# Fitting a nanobody to a BPSL0067 family protein

A methionine in a loop of the target, a bacterial BPSL0067 family protein, lies among side chains from the starting nanobody's CDR1 and CDR3. Around it, the site takes in a neighboring leucine, further loops and several strand residues.

Target sequence: MEGKPSVGTKQCVALVKFYAKAPASSLWREGAPVKGNMLLREGTAIATFVNGRYPNHASGNHAALYVGQDAGGIYVIDQWSKVNKIQARKLPFLGKNKHGGWADPSNNGDAFSVVE

Starting nanobody: QVQLVESGGGSVQAGGSLRLSCAASGQTSNIYQFGWFRQAPGKEREGVAALTASDGITYYADSVKGRFTVSLDNAKNTVYLQMNSLKPEDTALYYCAALTSRRGSRDGFNAYDYWGQGTQVTVSA

Backbone model:
């Protein structure tokens, strides 16, 4: 699926709904953090969450399909409306910003949890 | 070099409980994460539960969440899987596994390095 044209509305949520058969994002609940969970299967739906819910913000939130991880980050397959394609990439573990929240959450492996 | 030996498997009726043990020996200080996996005949091996050695954080497959508990006795280098409310679907060969490396790129993709021989769990209706 890497390099293929975007699906649905070309948003990150559309990819997850299509390939992971996830429900509408308003129904998502935050599951376990992705970091450190070496049991997760490829294709698991993952996303950033705020207070256990997936917000519909213009930025700072993201959804993807899990591929794997190492000590430096997680590997995902995702799409962005601005990029107009499905792509594979690594989201490094960037830690927290100076205010205690996750730095750059949509690009930060620390910020992702399993979609439940 | 890590060696893993499972024990505690057996036969039980649905609704029953079993506790599996996995004794680790060798260079056990290098273990980052313990995992329990299972494989039923004709099916792919699947992850069941995992525990990170340094902080005790645990992970579970959805099919066992709330019924199974993984724990570690650091003094004995032994990891346990407490299995409650067993169902016939839990019948499988259960393996203990250890992950000792989180090297970059592909080496960390669910790649547990060391595996035990497995212990059979059979749950009758």
């Amino acid at each position: 699926m890497e390099g293929k044209p975007s699906v649905g509305t070309k948003q990150c949520v559309a990819l997850v709904k299509f390939y992971a058969k996830a429900p509408a994002s308003s129904l998502w609940r935050e599951g376990a953090p992705v970091k450190g969970n070496m049991l997760l299967r490829e294709g698991t739906a993952i996303a950033t969450f705020v207070n256990g819910r997936y917000p519909n913000h213009a930025s700072g939130n993201h959804a993807a399909l899990y591929v794997g991880q190492d000590a430096g980050g997680i590997y995902v397959i995702d799409q962005w409306s601005k990029v107009n394609k499905i792509q594979a990439r690594k989201l490094p573990f960037l830690g927290k910003n100076k205010h205690g929240g996750w730095a750059d959450p949509s690009n930060n492996g620390d910020a992702f949890s399993v979609v439940e | 070099q890590v060696q893993l030996v499972e024990s505690g498997g057996g036969s039980v009726q649905a609704g029953g409980s079993l506790r599996l043990s996995c004794a680790a020996s060798g260079q056990t200080s290098n273990i980052y994460q313990f995992g329990w996996f299972r494989q039923a005949p004709g099916k792919e091996r699947e992850g069941v539960a995992a525990l990170t050695a340094s902080d005790g954080i645990t992970y579970y497959a959805d099919s066992v969440k709330g019924r199974f508990t993984v724990s570690l006795d650091n003094a004995k280098n032994t990891v346990y899987l407490q299995m409650n409310s067993l169902k016939p679907e839990d019948t499988a060969l259960y393996y203990c596994a250890a992950l000792t490396s989180r090297r970059g790129s592909r080496d960390g993709f669910n790649a547990y390095d060391y595996w035990g021989q497995g212990t059979q769990v059979t749950v009758s209706a």

All structures and outcomes here, whether gains, losses or ties, are computational predictions, not measurements. Numbering runs sequentially along each chain, without an antibody scheme. Each trial mutates the nanobody and is compared with the parent, the best design so far.

## Trial 1: Q33A/N110E

Problem: What happens when CDR1's Gln33 shrinks to alanine and CDR3's Asn110 becomes glutamate?

Solution: The variant ranks far lower and cannot be placed reliably on the target. In the parent, Gln33 hydrogen-bonds to the backbone of the target's Gly36 and Met38 and rests against Met38, which Asn110 only grazes. Alanine cannot make those side-chain bonds, but the added negative charge may also contribute.

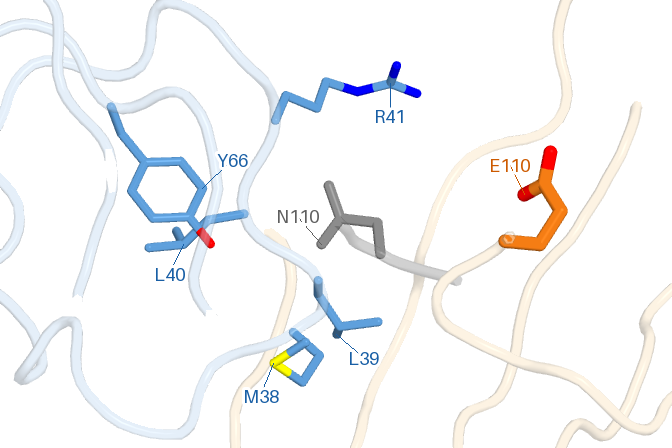
N110E, overlaid on the parent's pose near Met38, Leu40 and Arg41, with the old side chain gray, the new one orange and target residues blue. Throughout, dashed lines are the polar contacts of just the one model drawn; the discussion ignores those that don't recur across predictions.

## Trial 2: Y32H/A50V

Problem: How do histidine at CDR1 position 32 and valine at CDR2 position 50 fare?

Solution: The pair brings a predicted loss, with an uncertain binding position. The parent's Tyr32 just brushes the target's Gly36 and Met38, while Ala50 sits against its Leu39. Branched valine may crowd that leucine, though neither mutation is tested alone.

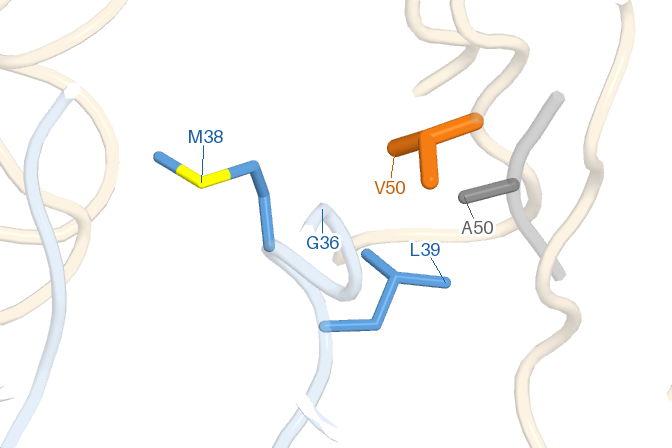
A50V beside the target's Gly36, Met38 and Leu39.

## Trial 3: L99F

Problem: What does an aromatic ring do in place of CDR3's Leu99?

Solution: It ranks lower. Both side chains contact the target's Met38, but three interactions vanish elsewhere: Tyr59's hydrogen bond to the target's Lys35 backbone, Lys65's salt bridge to its Glu116, and Arg102's contact with its Ala71. The bulkier ring may shift how the nanobody sits.

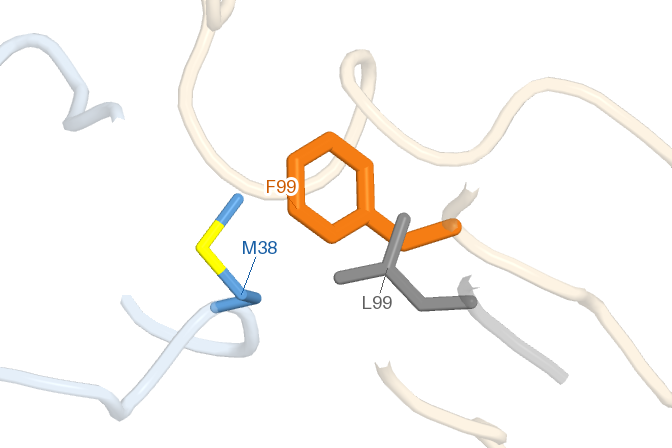
L99F next to the target's Met38.

## Trial 4: Y112I

Problem: Can isoleucine stand in for CDR3's Tyr112?

Solution: The predicted loss is large, and the model finds no dependable arrangement for the complex. Tyr112 lies against both Met38 and Leu39 of the target. Isoleucine is hydrophobic but shorter and branched, so it probably cannot replace the ring's broad face.

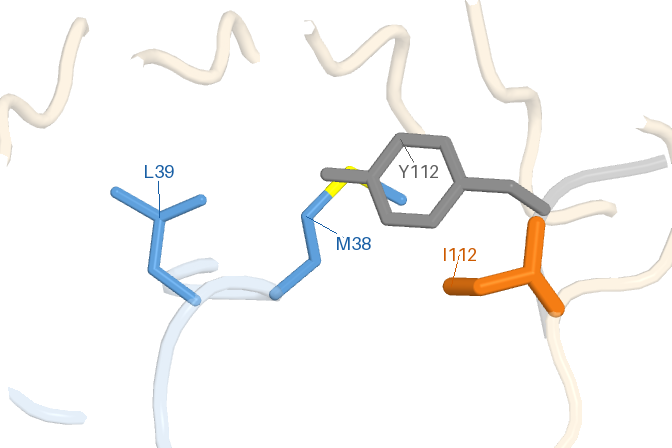
Y112I with the target's Met38 and Leu39.

## Trial 5: Y59F

Problem: What follows from removing the hydroxyl of CDR2's Tyr59?

Solution: The variant ranks higher and becomes the parent. Phe59 still rests on the target's Gly36 and Asn37, while giving up the hydrogen bond to its Lys35 backbone. That bond may not repay the cost of stripping water from the hydroxyl, although the contacts alone do not explain the gain.

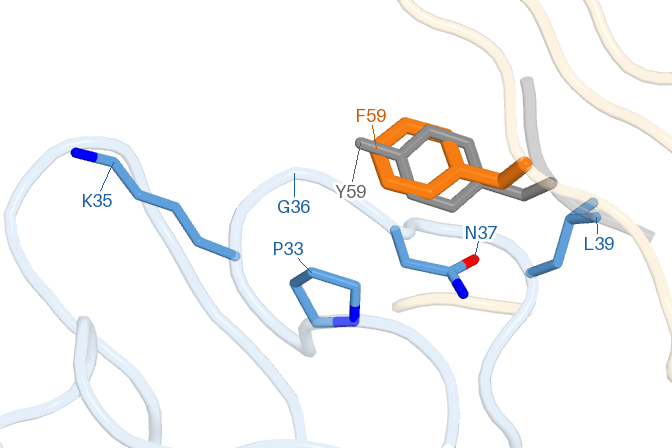
Y59F beside the target's Lys35, Gly36 and Asn37.

## Trial 6: R102E

Problem: How does reversing the charge at CDR3 position 102 affect the design?

Solution: A predicted loss follows. Arg102 leans on the target's Ala71, whereas glutamate finds no lasting partner. Gln33 also loses its bond to the target's Met38 backbone, and Arg106 its contact with the target's Val67. The shorter, acidic side chain may be unwelcome near the target's Asp70.

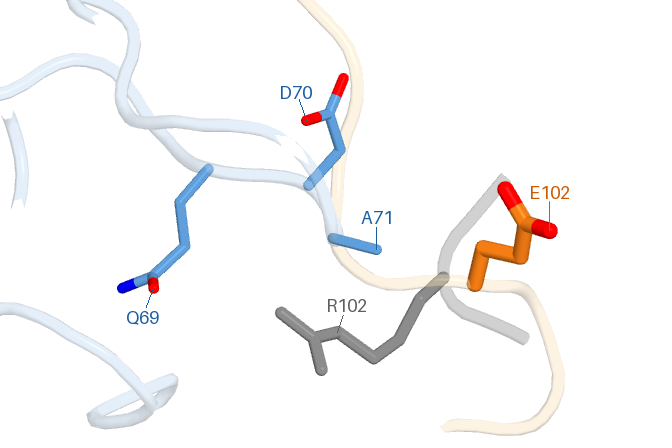
R102E near the target's Gln69, Asp70 and Ala71.

## Trial 7: F59K/F109R

Problem: What if Phe59 in CDR2 and Phe109 in CDR3 both become positively charged?

Solution: The design ranks far lower, with no trustworthy placement. In the parent, Phe59 covers the target's Gly36 and Asn37, and Phe109 meets its Arg41. Losing the rings could be costly, as could bringing positive charges near the target's Lys35 and Arg41. The two effects cannot be separated.

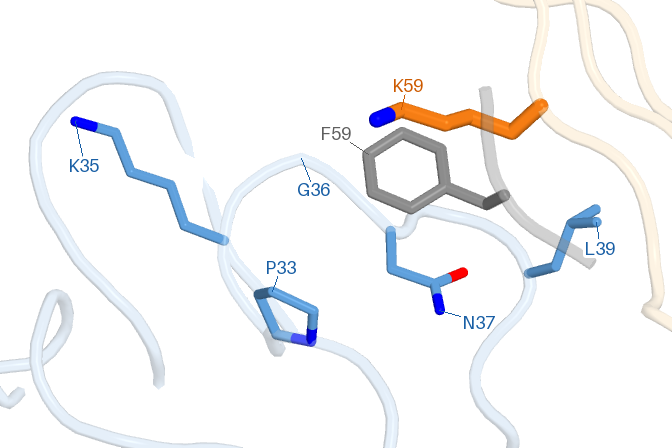
F59K beside the target's Lys35, Gly36 and Asn37.

## Trial 8: Y112H

Problem: Does histidine's ring serve in place of CDR3's Tyr112?

Solution: This is a large predicted loss. His112 keeps contact with the target's Met38 but not its Leu39. Together with the isoleucine result, this suggests that the position needs a large, mostly nonpolar ring, and that histidine is too small or too polar.

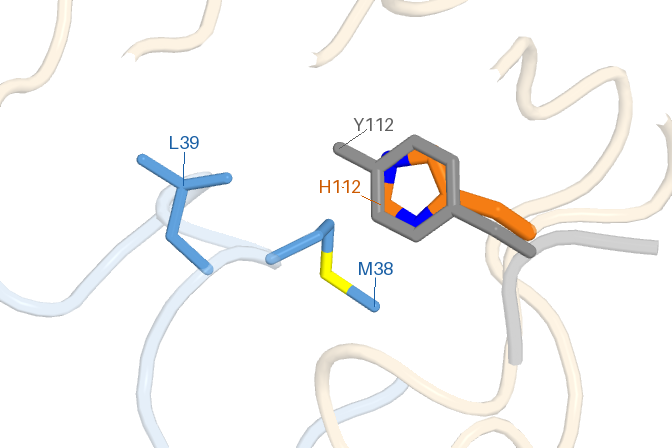
Y112H with the target's Met38 and Leu39.

## Trial 9: Y32R/F59W

Problem: What comes of arginine at CDR1 position 32 with tryptophan at CDR2 position 59?

Solution: Together they rank far lower, and the modelled complex is unreliable. Tyr32 has only glancing contact with the target's Gly36 and Met38, while Phe59 lies against its Gly36 and Asn37. Tryptophan may be too bulky there, or arginine may disturb CDR1.

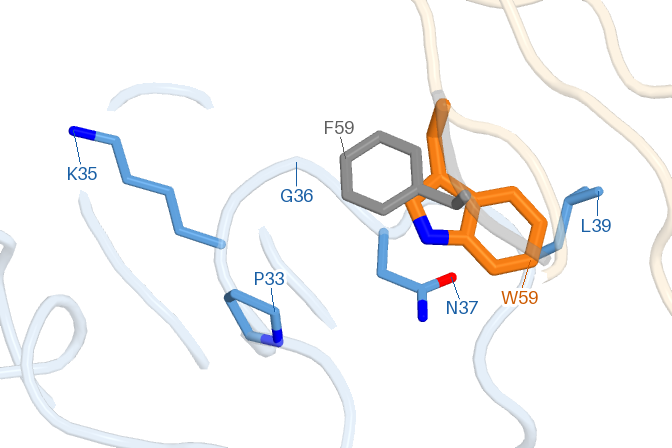
F59W near the target's Pro33, Gly36 and Asn37.

## Trial 10: Q33M/G108E

Problem: How does the nanobody respond to methionine at CDR1 position 33 and glutamate at CDR3 position 108?

Solution: It suffers a large predicted loss and has no well-defined position on the target. Methionine approximates Gln33's size but lacks the amide that bonds to the target's backbone. Gly108 skims the target's Met38, Leu40 and Val67, where a side chain may not fit. Either change could be responsible.

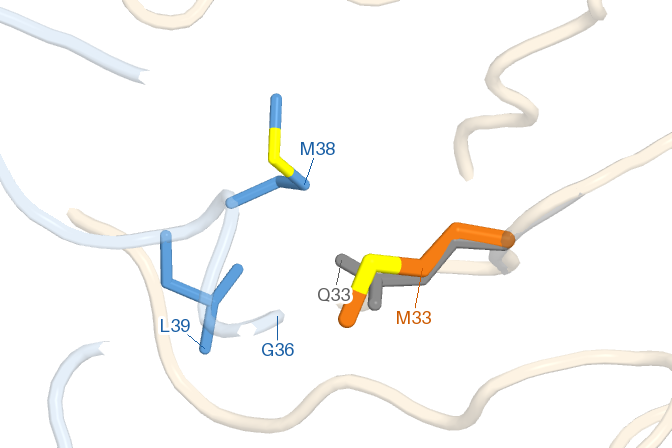
Q33M, overlaid on the parent's pose, beside the target's Gly36, Met38 and Leu39.

## Trial 11: L99F

Problem: How does phenylalanine at CDR3 position 99 behave now that the parent carries Phe59?

Solution: It again ranks lower. The ring touches the target's Met38, as leucine does, and Arg102 once more loses the target's Ala71. The repetition suggests that extra bulk here displaces another part of CDR3.

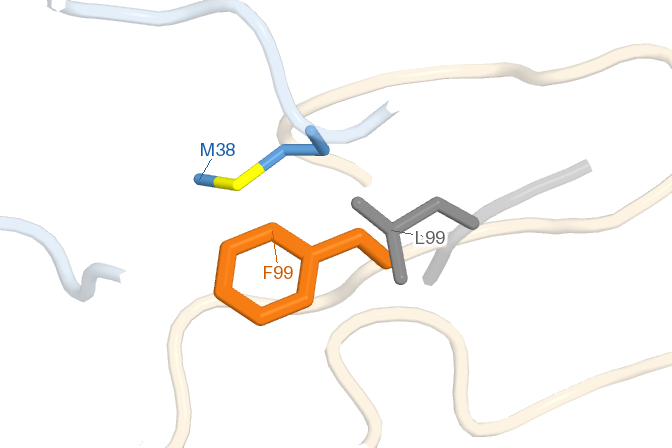
L99F against the target's Met38.

## Trial 12: L99I/S105I

Problem: What do isoleucines at CDR3 positions 99 and 105 do?

Solution: They yield a predicted gain, and both carry forward. Ile99 preserves contact with the target's Met38. Ser105 only grazes the target's Gly68, Gln69 and Tyr75, whereas Ile105 settles against Gly68 and Tyr75. This added hydrophobic contact plausibly helps, though neither mutation is isolated.

Elsewhere, the nanobody's Asp107 now touches the target's Arg41 and bonds to its Glu42 backbone, close to that residue's negative charge. Gln33's bond to the target's Met38, Arg45's backbone bond to its Arg41, and Arg106's contact with its Val67 disappear.

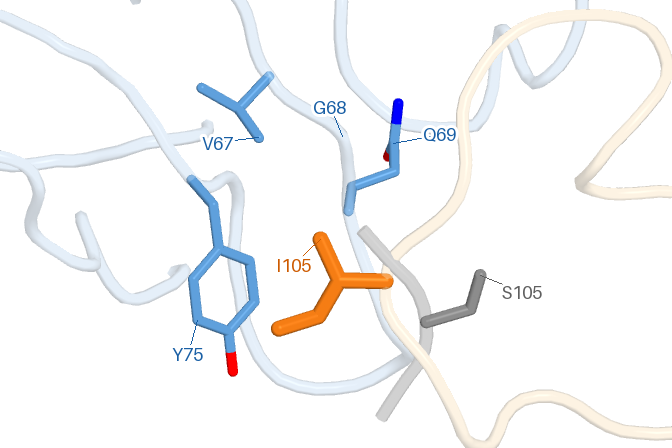
S105I beside the target's Gly68, Gln69 and Tyr75.

## Trial 13: F109L

Problem: What changes when CDR3's Phe109 becomes leucine?

Solution: The ranking is about level, so the parent stays. In this background neither side chain touches the target consistently, which may explain the tolerance. The nanobody's Asp107 stops resting against the target's Arg41 and Glu42, at no evident cost.

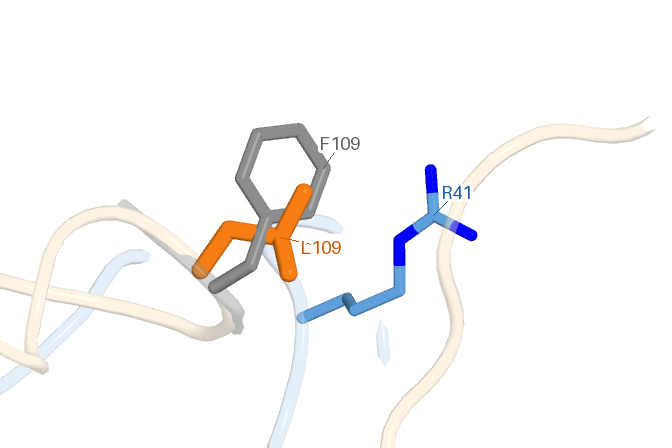
F109L near the target's Arg41.

## Trial 14: R106S

Problem: What is the effect of shortening CDR3's Arg106 to serine?

Solution: The prediction is essentially unchanged, and arginine is retained. Arg106 only skirts the target's Met38 and Val67 through Gln69. Ser106 forms a backbone-to-backbone hydrogen bond with that Gln69, while Asp107 loses contact with the target's Arg41. The long side chain appears to contribute little.

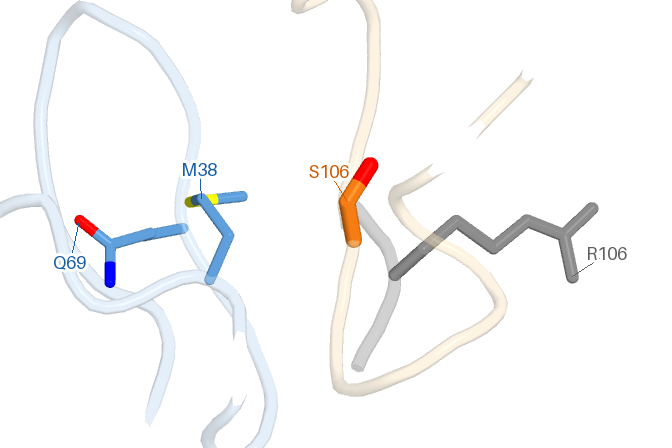
R106S with the target's Met38 and Gln69.

## Trial 15: D107T

Problem: How does threonine compare with aspartate at CDR3 position 107?

Solution: It ranks higher and is kept. Asp107 contacts the target's Arg41 and Glu42 and bonds to the Glu42 backbone, but puts two negative charges close together. Thr107 instead hydrogen-bonds to the target's Leu40 backbone and Tyr66, and nestles against Tyr66 and Gly68. Relieved repulsion and a better fit probably outweigh Tyr112's lost contact with the target's Leu39.

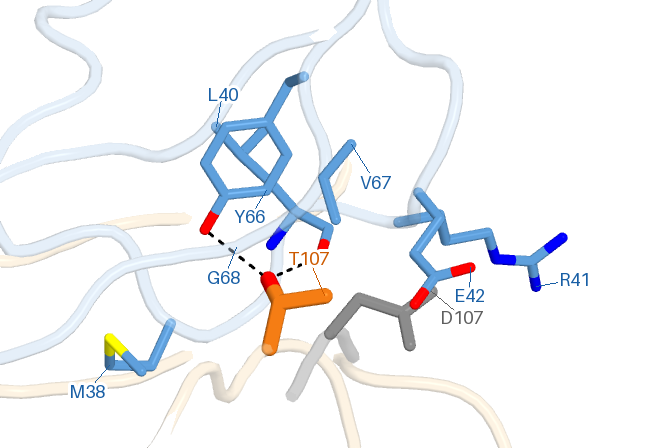
D107T among the target's Leu40, Arg41, Glu42, Tyr66 and Gly68.

## What the target wants

The best design carries Y59F/L99I/S105I/D107T and ranks far higher than the start, with a confidently predicted interface.

Final nanobody: QVQLVESGGGSVQAGGSLRLSCAASGQTSNIYQFGWFRQAPGKEREGVAALTASDGITFYADSVKGRFTVSLDNAKNTVYLQMNSLKPEDTALYYCAAITSRRGIRTGFNAYDYWGQGTQVTVSA

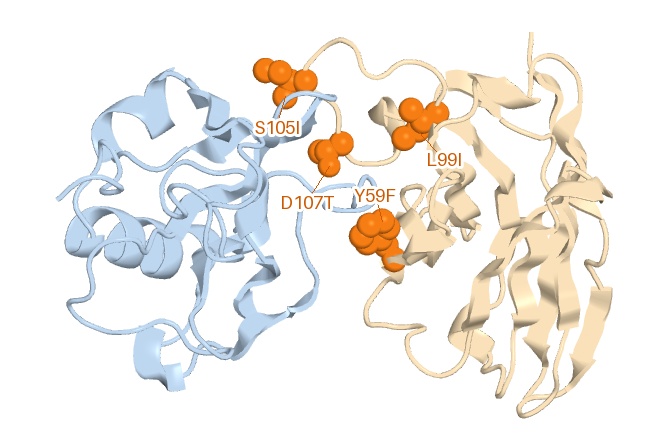
The final complex, with the target pale blue, the nanobody pale orange and side chains that differ from the start as orange spheres.

The predictions favor surrounding the target's Met38 with the nanobody's Gln33, an aliphatic residue at 99 and tyrosine at 112. Gln33 also bonds to the target's Gly36 backbone, although it is only ever mutated alongside another residue. The nanobody's Phe37 and Ala50 meet the target's Leu39, and phenylalanine at 59 suits its Gly36 and Asn37.

Along CDR3, the models favor arginine at 102 by the target's Asp70 and Ala71, a hydrophobic residue at 105 against its Gly68 and Tyr75, and neutral, hydrogen-bonding threonine at 107 by its Leu40 and Tyr66. Gly108 pairs its backbone with the target's Met38 and Leu40. Positions 106 and 109 tolerate serine and leucine, respectively. The framework's Lys65 forms a salt bridge with the target's Glu116, despite the like charge of the nanobody's Asp62 nearby.

The predictions argue against phenylalanine at 99, smaller replacements for Tyr112, and acidic side chains at 102 or 107, near the target's own acidic residues.